Engineer: The target is a cyanovirin-N domain-containing protein from Ceratobasidium theobromae.

Target sequence: MHFTNLLAFAGASLVAVSGVQAANNFGTTCNSITMTSNNVLRASCRKVNGSYSTSTLDLNRCVVNNSGNLGCQSNGNYAYSCNYCGLVGSGSTTMSCQCSPGGHYTTLNLNNCVGNNDGSLTC

Starting nanobody, numbered sequentially: QVQLQESGGGLVQAGGSLRLSCAASGSGVSIKFATWYRQAPGKQREWVATMIPGDTIEYASSVEGRFTLSRDNAKNTVYLQMNSLKPEDTAVYYCNLYLGNVHYWGQGTQVTVSS

Predicted starting complex, target first:
């Protein structure tokens, strides 16, 4: 194996392996991404061993409503003041809600907050 | 997969009227939870009117009494009747359909109100 091919392959392999134990960017290693309620994310995520595991995550642990704008924050409890939450298109990593005050439409790319820990959604 | 197409925008003089349409297509479409938003240049997207399940309709205070939200289930279409239009109503109007914990958006239709 030549160094040039090893470097390119090794670089891609390192990125792919790190993606299954990462604190964010869950969308790169997970599929079948849905929300099952106003605050629960579900996805099938790749494990370090290459198999897939389905898990759920209560996004209240990860997302905050900052005066009508969604953001990432541990135990932000956004769903107490946000309703009608859902992905922007089937299988998207972007969530939108109507949030107090004012009932404004607001979005958040959940890749900013959510990762994959060996097949389990995490934040 | 659901797709939305807005139409009915255009140029109108102040005091005039327009009716916007938002036609939904795709499998499993049901018009029960629909919202109109608008966005003027340099401003954030603003909520205009929402139809909630059970036919409750809510309006932003800036449009209440002038705008009327309705639907035609046979055509899978939501309408925004806009009367007594003002230059401040100038914006791109976006339709949103909330279905199955997913938000679907159209491309928007331009409304321009001249003084």
């Amino acid at each position: 194996m030549h160094f040039t091919n090893l470097l390119a392959f090794a670089g891609a392999s390192l990125v792919a392996v790190s993606g299954v134990q990462a604190a964010n960017n869950f969308g790169t290693t997970c599929n079948s991404i849905t929300m099952t309620s106003n605050n629960v994310l579900r996805a099938s995520c790749r494990k370090v061993n290459g198999s897939y595991s389905t898990s759920t995550l209560d996004l209240n642990r990860c997302v905050v409503n900052n005066s009508g704008n969604l953001g990432c924050q541990s135990n932000g409890n956004y769903a107490y003041s946000c309703n009608y939450c859902g992905l922007v298109g089937s299988g998207s990593t972007t969530m939108s809600c109507q949030c107090s005050p004012g009932g404004h439409y607001t979005t958040l790319n959940l890749n900013n907050c959510v990762g994959n820990n060996d097949g389990s959604l995490t934040c | 997969q659901v797709q939305l197409q807005e139409s009915g925008g255009g140029l109108v003089q102040a005091g005039g009227s327009l009716r916007l349409s938002c036609a939904a297509s795709g499998s499993g479409v049901s018009i029960k939870f629909a919202t109109w938003y608008r966005q003027a240049p340099g401003k954030q997207r603003e909520w205009v009117a929402t139809m909630i399940p059970g036919d409750t309709i809510e309006y932003a205070s800036s449009v209440e009494g002038r705008f009327t939200l309705s639907r035609d289930n046979a055509k899978n279409t939501v309408y925004l009747q806009m009367n007594s239009l003002k230059p401040e109503d100038t914006a791109v109007y976006y339709c949103n359909l909330y279905l199955g914990n997913v938000h679907y958006w159209g491309q928007g239709t331009q409304v321009t109100v001249s003084s």

Analyst: All structures and binding effects here are computed estimates, untested by experiment.

Engineer: How does a mutant with Tyr98Leu and His103Met, both in the binder's CDR3, fare against the start?

Analyst: It is predicted to fare worse. Neither design has a reliable modeled pose, so contacts can't explain the difference. The start remains the working design.

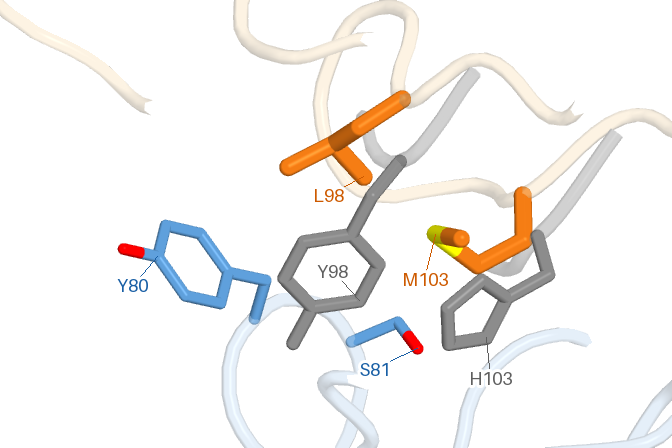
His103Met and Tyr98Leu near target Tyr80 and Ser81, with the old binder overlaid on the new pose (old side chains gray, new orange, target residues blue). Dashes in these pictures mark polar contacts in a single prediction; some don't hold up in repeat predictions, and the text doesn't count them.

Engineer: Any binding penalty from Asn101Phe, also in CDR3?

Analyst: None; it's a large predicted bonus, and this becomes the working design. A clear pose emerges, with Phe101 lying against target Met35, Thr36, Ser37 and Asn38 and making a backbone hydrogen bond with target Leu87. A broad, nonpolar ring probably covers this stretch better than asparagine's small, polar amide.

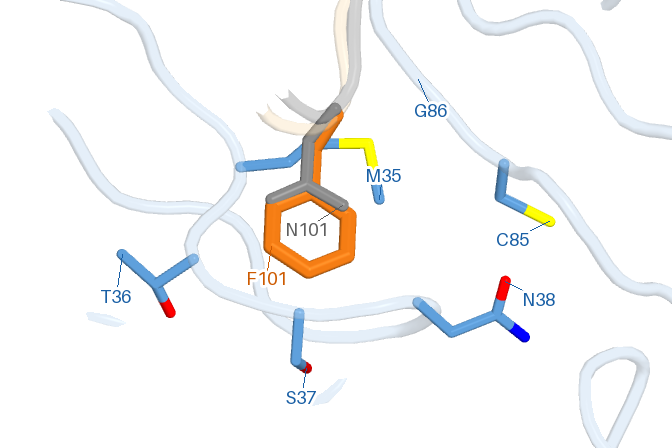
Asn101Phe with target Met35, Thr36, Ser37 and Asn38.

Engineer: What's the binding outcome of Phe101Tyr with His103Gly?

Analyst: A large predicted reduction, with no dependable pose. Binder His103 normally rests on target Gly86, Ser96 and Tyr105, hydrogen-bonds to the backbone of Tyr84 and Ser96, and pairs its own backbone with Leu87 and Gly89. Glycine removes that side chain, while tyrosine adds a hydroxyl to the ring at 101. Either could be responsible.

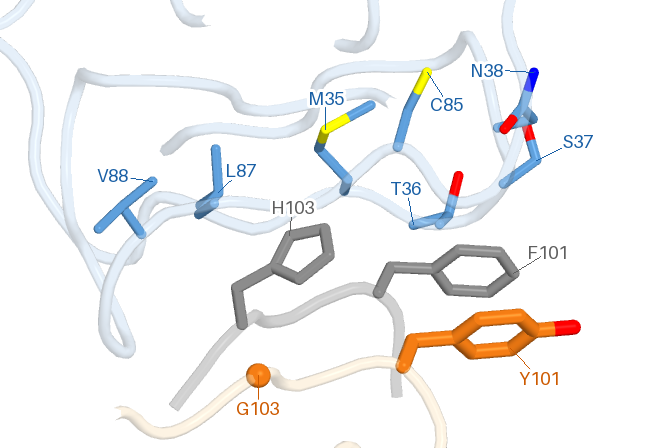
Phe101Tyr and His103Gly overlaid on the earlier pose, with target Met35 to Asn38 and Leu87.

Engineer: How does Tyr98Trp compare with the working design?

Analyst: Far worse in the prediction, and the pose becomes uncertain. Binder Tyr98 sits against target Tyr84 and Cys85 and hydrogen-bonds to the Cys85 backbone. Tryptophan is bulkier and lacks the hydroxyl, so it may not fit that spot.

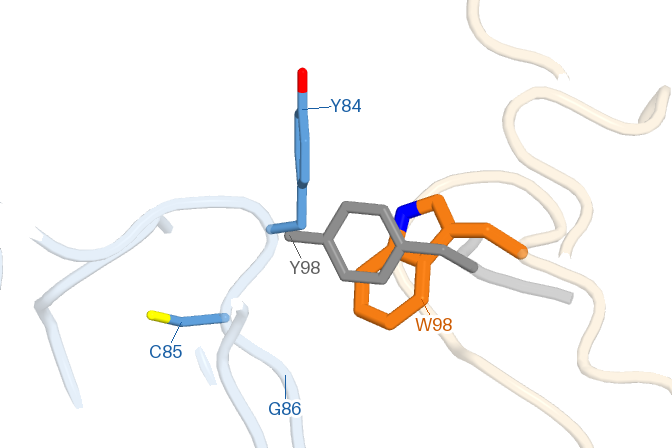
Tyr98Trp overlaid on the earlier pose, with target Tyr84, Cys85 and Gly86.

Engineer: Is there a penalty for combining Phe33Met in CDR1 with Tyr98Asn, Gly100Glu and Phe101Pro?

Analyst: Yes, a heavy predicted one, and no convincing pose remains. Binder Phe33 and Tyr98 both lose the rings that meet target Tyr84, and a charge arrives beside target Met35. Proline at 101 also removes a ring and a backbone NH. The blame can't be divided.

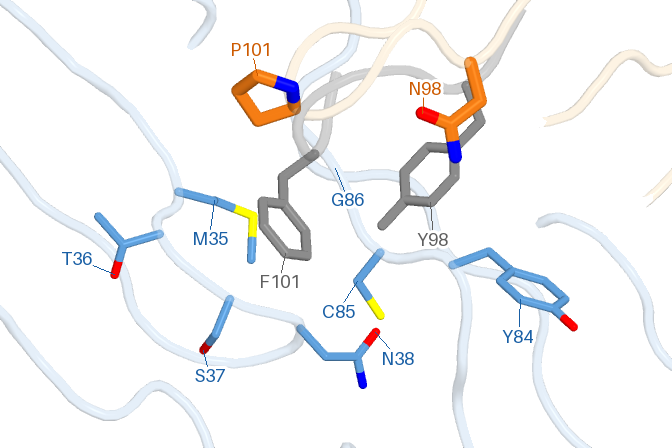
Phe101Pro and Tyr98Asn overlaid on the earlier pose, with target Met35 to Asn38, Tyr84 and Cys85.

Engineer: What comes of Thr35Tyr, Tyr98Gly, Val102Ala and Tyr104Ser?

Analyst: A steep drop in predicted binding, without a settled pose. Binder Thr35 and Tyr104 only graze target Tyr105 and Ser90, respectively. Stripping away Tyr98 and trimming Val102, which rests on target Gly89, could cost more, though crowding by the new tyrosine is also possible.

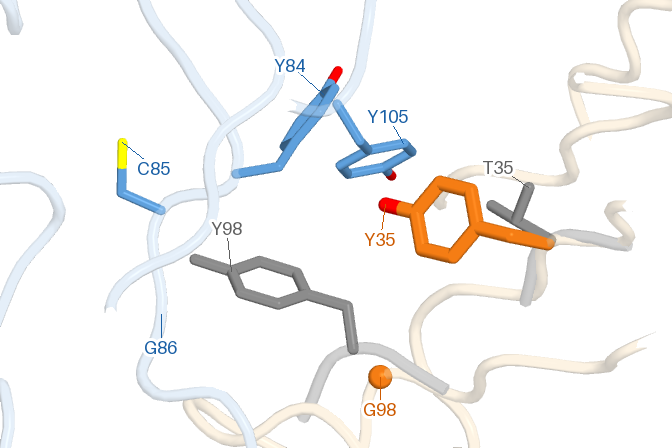
Thr35Tyr and Tyr98Gly overlaid on the earlier pose, with target Tyr84, Cys85 and Tyr105.

Engineer: How does Phe33Leu fare by itself?

Analyst: It is expected to fare far worse. The binder adopts a different pose, with Leu33 against target Asn77 and Tyr80 instead of Tyr84. In this background, the phenylalanine seems to help hold the earlier arrangement.

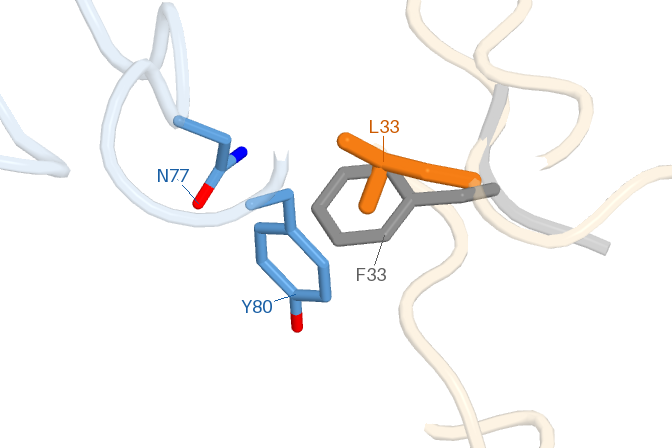
Phe33Leu with target Asn77 and Tyr80, the old binder overlaid on the new pose.

Engineer: Any penalty from Phe101Trp?

Analyst: None predicted, and no bonus either, so Phe101 stays. Tryptophan covers the same target residues, Met35 through Asn38, and keeps the backbone bond with Leu87. The patch apparently accepts a larger ring without rewarding it.

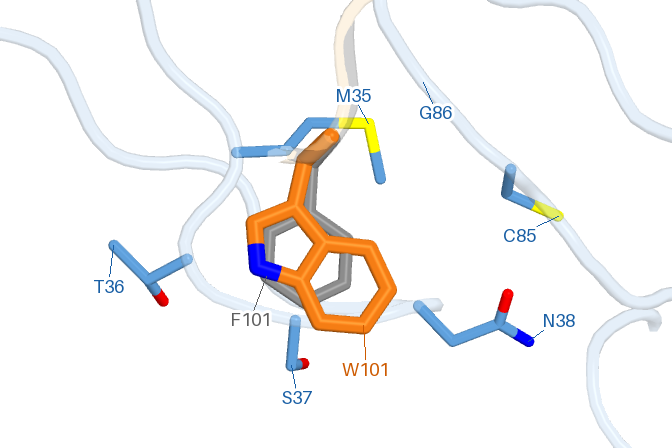
Phe101Trp with target Met35, Thr36, Ser37 and Asn38.

Engineer: What's the outcome of Phe33Val with Tyr98Leu?

Analyst: No meaningful predicted shift, and neither is kept. Both new side chains still meet target Tyr84, although Leu98 loses the packing and hydrogen bond with Cys85. Binder Ile52 now reaches target Tyr84 and binder Val102 reaches Ser90, while Phe101 leaves Asn38. Those gains may offset the losses. Target Tyr84 evidently accepts aliphatic partners too.

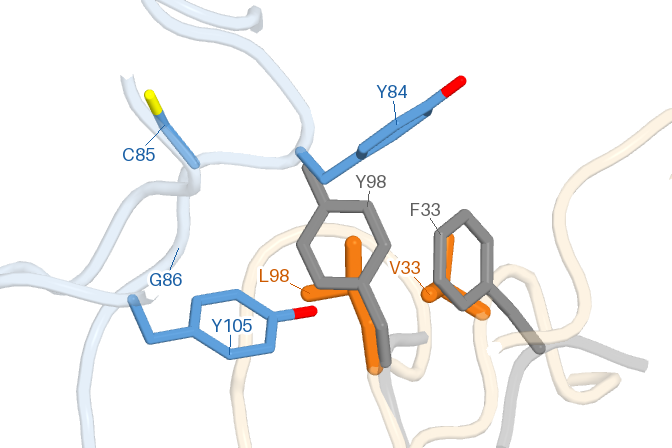
Tyr98Leu and Phe33Val with target Tyr84, Cys85 and Tyr105.

Engineer: How does a mutant with Tyr98Leu, Gly100Ala, Phe101Leu and His103Pro compare?

Analyst: It is predicted to do far worse, with no trustworthy pose. Proline at 103 is a plausible cause, since it removes both the histidine ring and a backbone NH where the binder pairs with target Leu87 and Gly89. The other mutations may contribute.

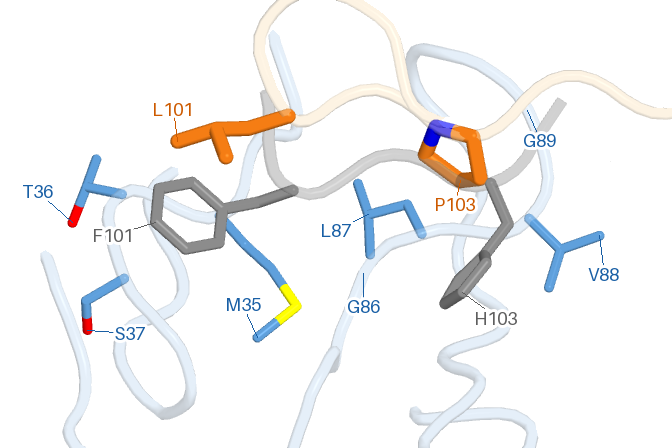
Phe101Leu and His103Pro overlaid on the earlier pose, with target Met35 to Ser37 and Gly86 to Gly89.

Engineer: Do Tyr98His, Gly100Arg, Phe101Trp and Val102Ala carry a penalty?

Analyst: Yes, a large one in the modeling, which finds no firm pose. Trp101 is tolerated alone, so suspicion falls on the rest: a shorter, more polar ring by target Tyr84, a bulky charge by Met35, and less side chain over Gly89.

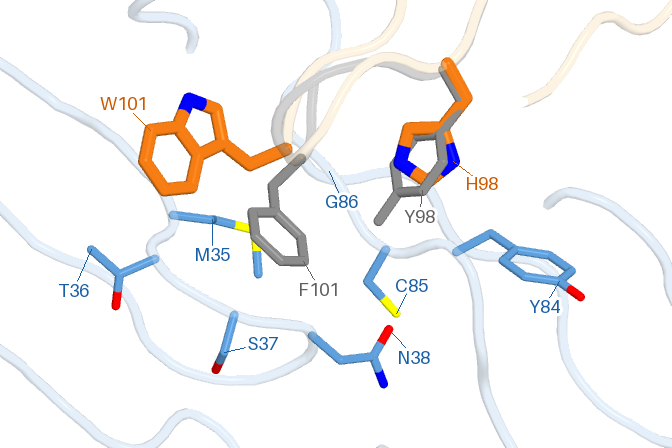
Phe101Trp and Tyr98His overlaid on the earlier pose, with target Met35 to Asn38, Tyr84 and Cys85.

Engineer: What results from pairing Val29Gly with Phe33Leu in CDR1?

Analyst: A predicted improvement, giving a new working design. Leu33 now stays on target Tyr84, joined by binder Pro53. Binder Val102 gains target Ser90, and Phe101 gives up Asn38. Since Phe33Leu alone does badly, Val29Gly makes the difference here, despite neither residue at 29 making steady target contact. Glycine may let the loop flex enough to seat the leucine.

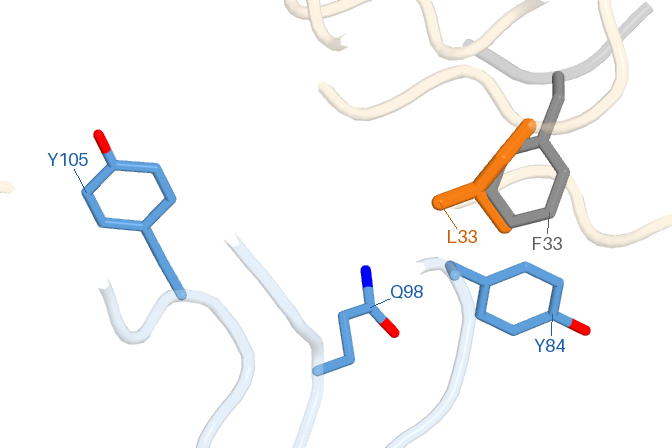
Phe33Leu with target Tyr84, Gln98 and Tyr105.

Engineer: How does the mutant with Leu33Arg, Pro53Ile, Tyr98Leu and Phe101Leu fare?

Analyst: Worse, by the prediction. Arg33 keeps target Tyr84 and adds hydrogen bonds to target Gln98 and the His104 backbone, while binder His103 regains target Tyr105. Leu101 retains the phenylalanine's contacts. But Ile53 loses touch with Tyr84, and Leu98 loses Cys85. The added bonds may not repay those losses and the cost of stripping water from arginine.

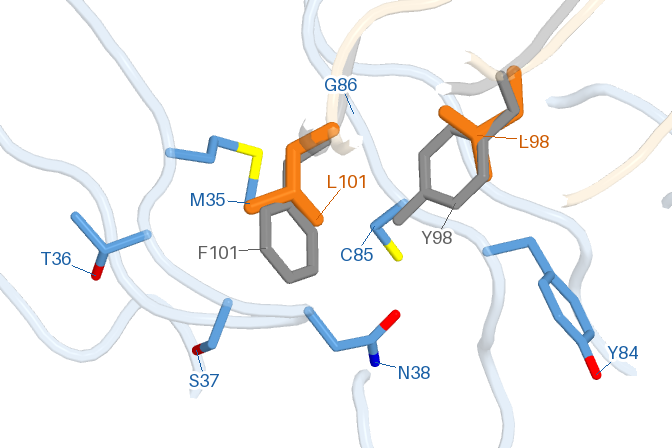
Phe101Leu and Tyr98Leu with target Met35 to Asn38, Tyr84 and Cys85.

Engineer: Any binding penalty from Val102Thr?

Analyst: Yes, a large predicted penalty. Valine touches target Gly89 and Ser90, while threonine keeps only Gly89. That small contact change hardly explains the drop. The two have similar shapes, so replacing a methyl with a hydroxyl suggests this position needs to be nonpolar.

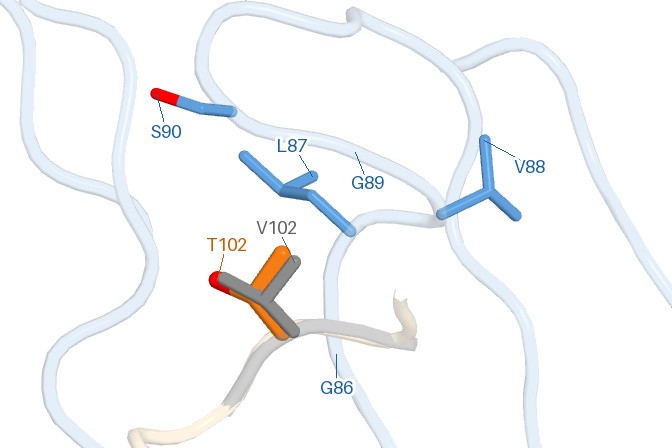
Val102Thr with target Gly86 to Ser90.

Engineer: What's the binding outcome of Pro53Asp, Tyr98Leu, Val102Ser and Tyr104Leu?

Analyst: A sharp computed reduction, leaving the pose unresolved. Aspartate brings a charge near target Tyr84, and the binder loses the tyrosines that meet Cys85 and brush Ser90. Serine at 102 fits the suspicion about polarity there, but isn't tested separately.

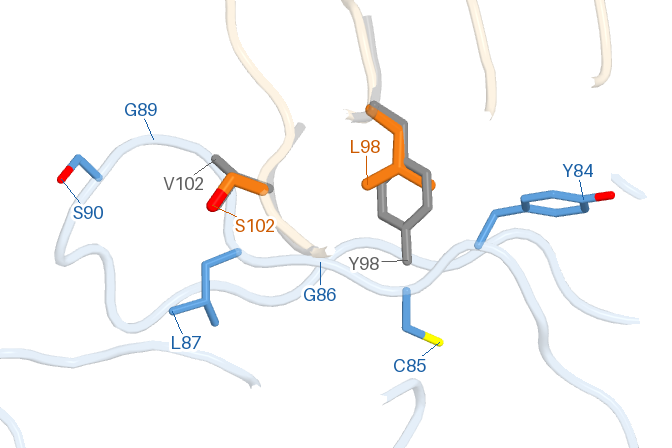
Tyr98Leu and Val102Ser with target Tyr84, Cys85, Gly89 and Ser90.

Engineer: How does Val102Ser with His103Thr compare?

Analyst: Far worse in the model, again without a reliable pose. Serine gives up valine's nonpolar surface against target Gly89 and Ser90. Threonine is probably too short to replace histidine's bonds to the backbone of target Tyr84 and Ser96. Both may matter.

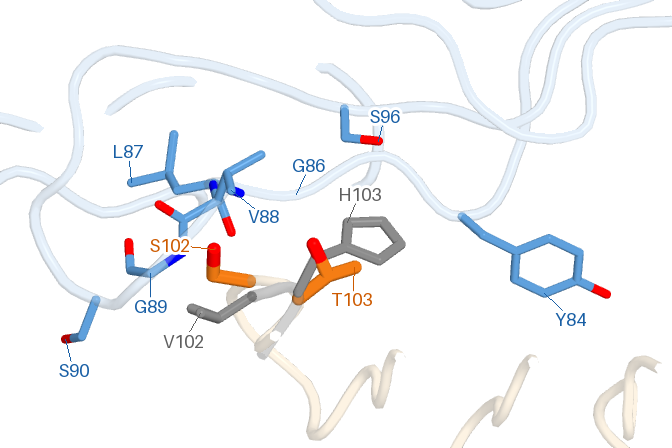
His103Thr and Val102Ser overlaid on the earlier pose, with target Tyr84, Gly89, Ser90 and Ser96.

Engineer: Is there a penalty for Ile52Thr, Pro53Ser and Ile57Thr in CDR2, plus Leu99Ile in CDR3?

Analyst: None; it's a predicted bonus, and all four enter the working design. Thr52 only skims target Tyr84 and Ser53 leaves it, while binder positions 57 and 99 have no steady target contact before or after. Binder Leu33 gains target Gln98. A more polar CDR2 may sit better in water, but the contacts don't clearly explain the gain or single out a mutation.

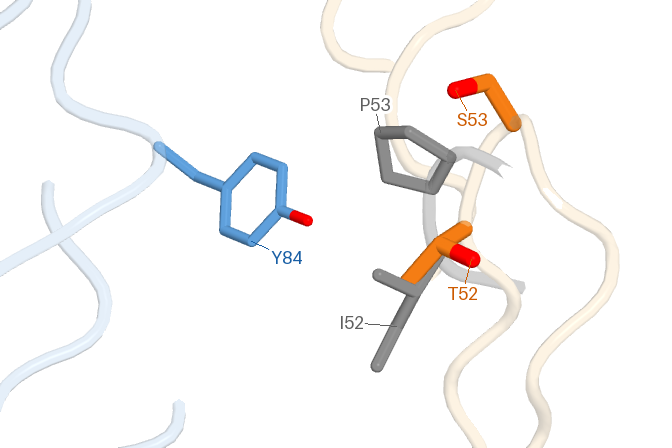
Ile52Thr and Pro53Ser with target Tyr84.

Engineer: What comes of Leu33Met, Glu58Val, Phe101Trp and Tyr104Asp?

Analyst: A large predicted reduction. Met33 keeps target Tyr84 but trades Gln98 for Tyr105, Trp101 adds Asn38, and binder His103 picks up Tyr105. Val58 loses a faint contact with target His104, and Asp104 merely brushes Gly89 and Ser90. More telling may be the binder's framework: Tyr37 loses its hydrogen bond to the target His104 backbone, Trp47 comes off that histidine, and Trp105 loses its bond to target Tyr105. Which mutation causes this is unclear.

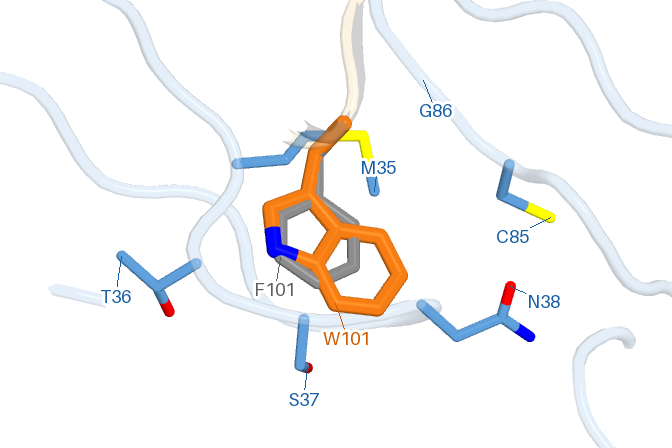
Phe101Trp with target Met35, Thr36, Ser37 and Asn38.

Engineer: Which design is best overall?

Analyst: The one carrying Val29Gly, Phe33Leu, Ile52Thr, Pro53Ser, Ile57Thr, Leu99Ile and Asn101Phe. It has a confidently modeled interface and is predicted to bind far better than the start.

Final sequence: QVQLQESGGGLVQAGGSLRLSCAASGSGGSIKLATWYRQAPGKQREWVATMTSGDTTEYASSVEGRFTLSRDNAKNTVYLQMNSLKPEDTAVYYCNLYIGFVHYWGQGTQVTVSS

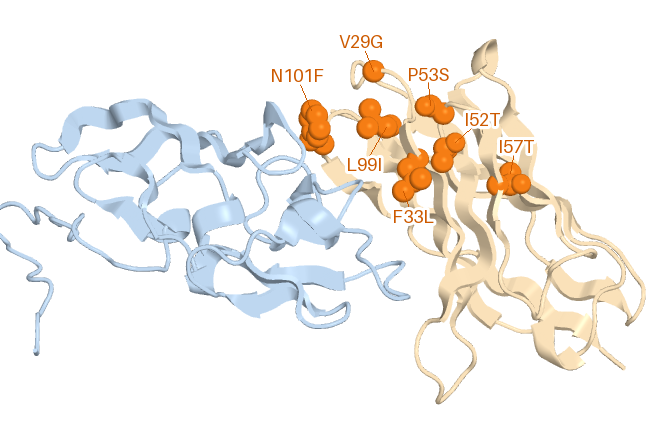
The final complex, with the target pale blue, the binder pale orange and side chains that differ from the start as orange spheres.

Engineer: What does this target want from a binder?

Analyst: The predictions favor a CDR3 that pairs backbone to backbone with target Leu87 and Gly89. Binder position 101 suits a large nonpolar ring, phenylalanine or tryptophan, over the target's Met35 to Ser37 strand. Position 102 favors valine against Gly89, and 103 favors histidine, bonding to the backbone of target Tyr84 and Ser96.

Around target Tyr84, they favor tyrosine at binder 98, which also bonds to Cys85, and a nonpolar residue at 33, with leucine succeeding alongside Gly29. The binder's framework Tyr37, Trp47 and Trp105 complete the interface at target His104 and Tyr105.

They argue against tryptophan at 98, a polar side chain at 102, and leucine at 33 while Val29 remains. Replacing Gly100 or His103, or putting proline in this stretch of CDR3, also looks risky, though that evidence comes only from combined mutations.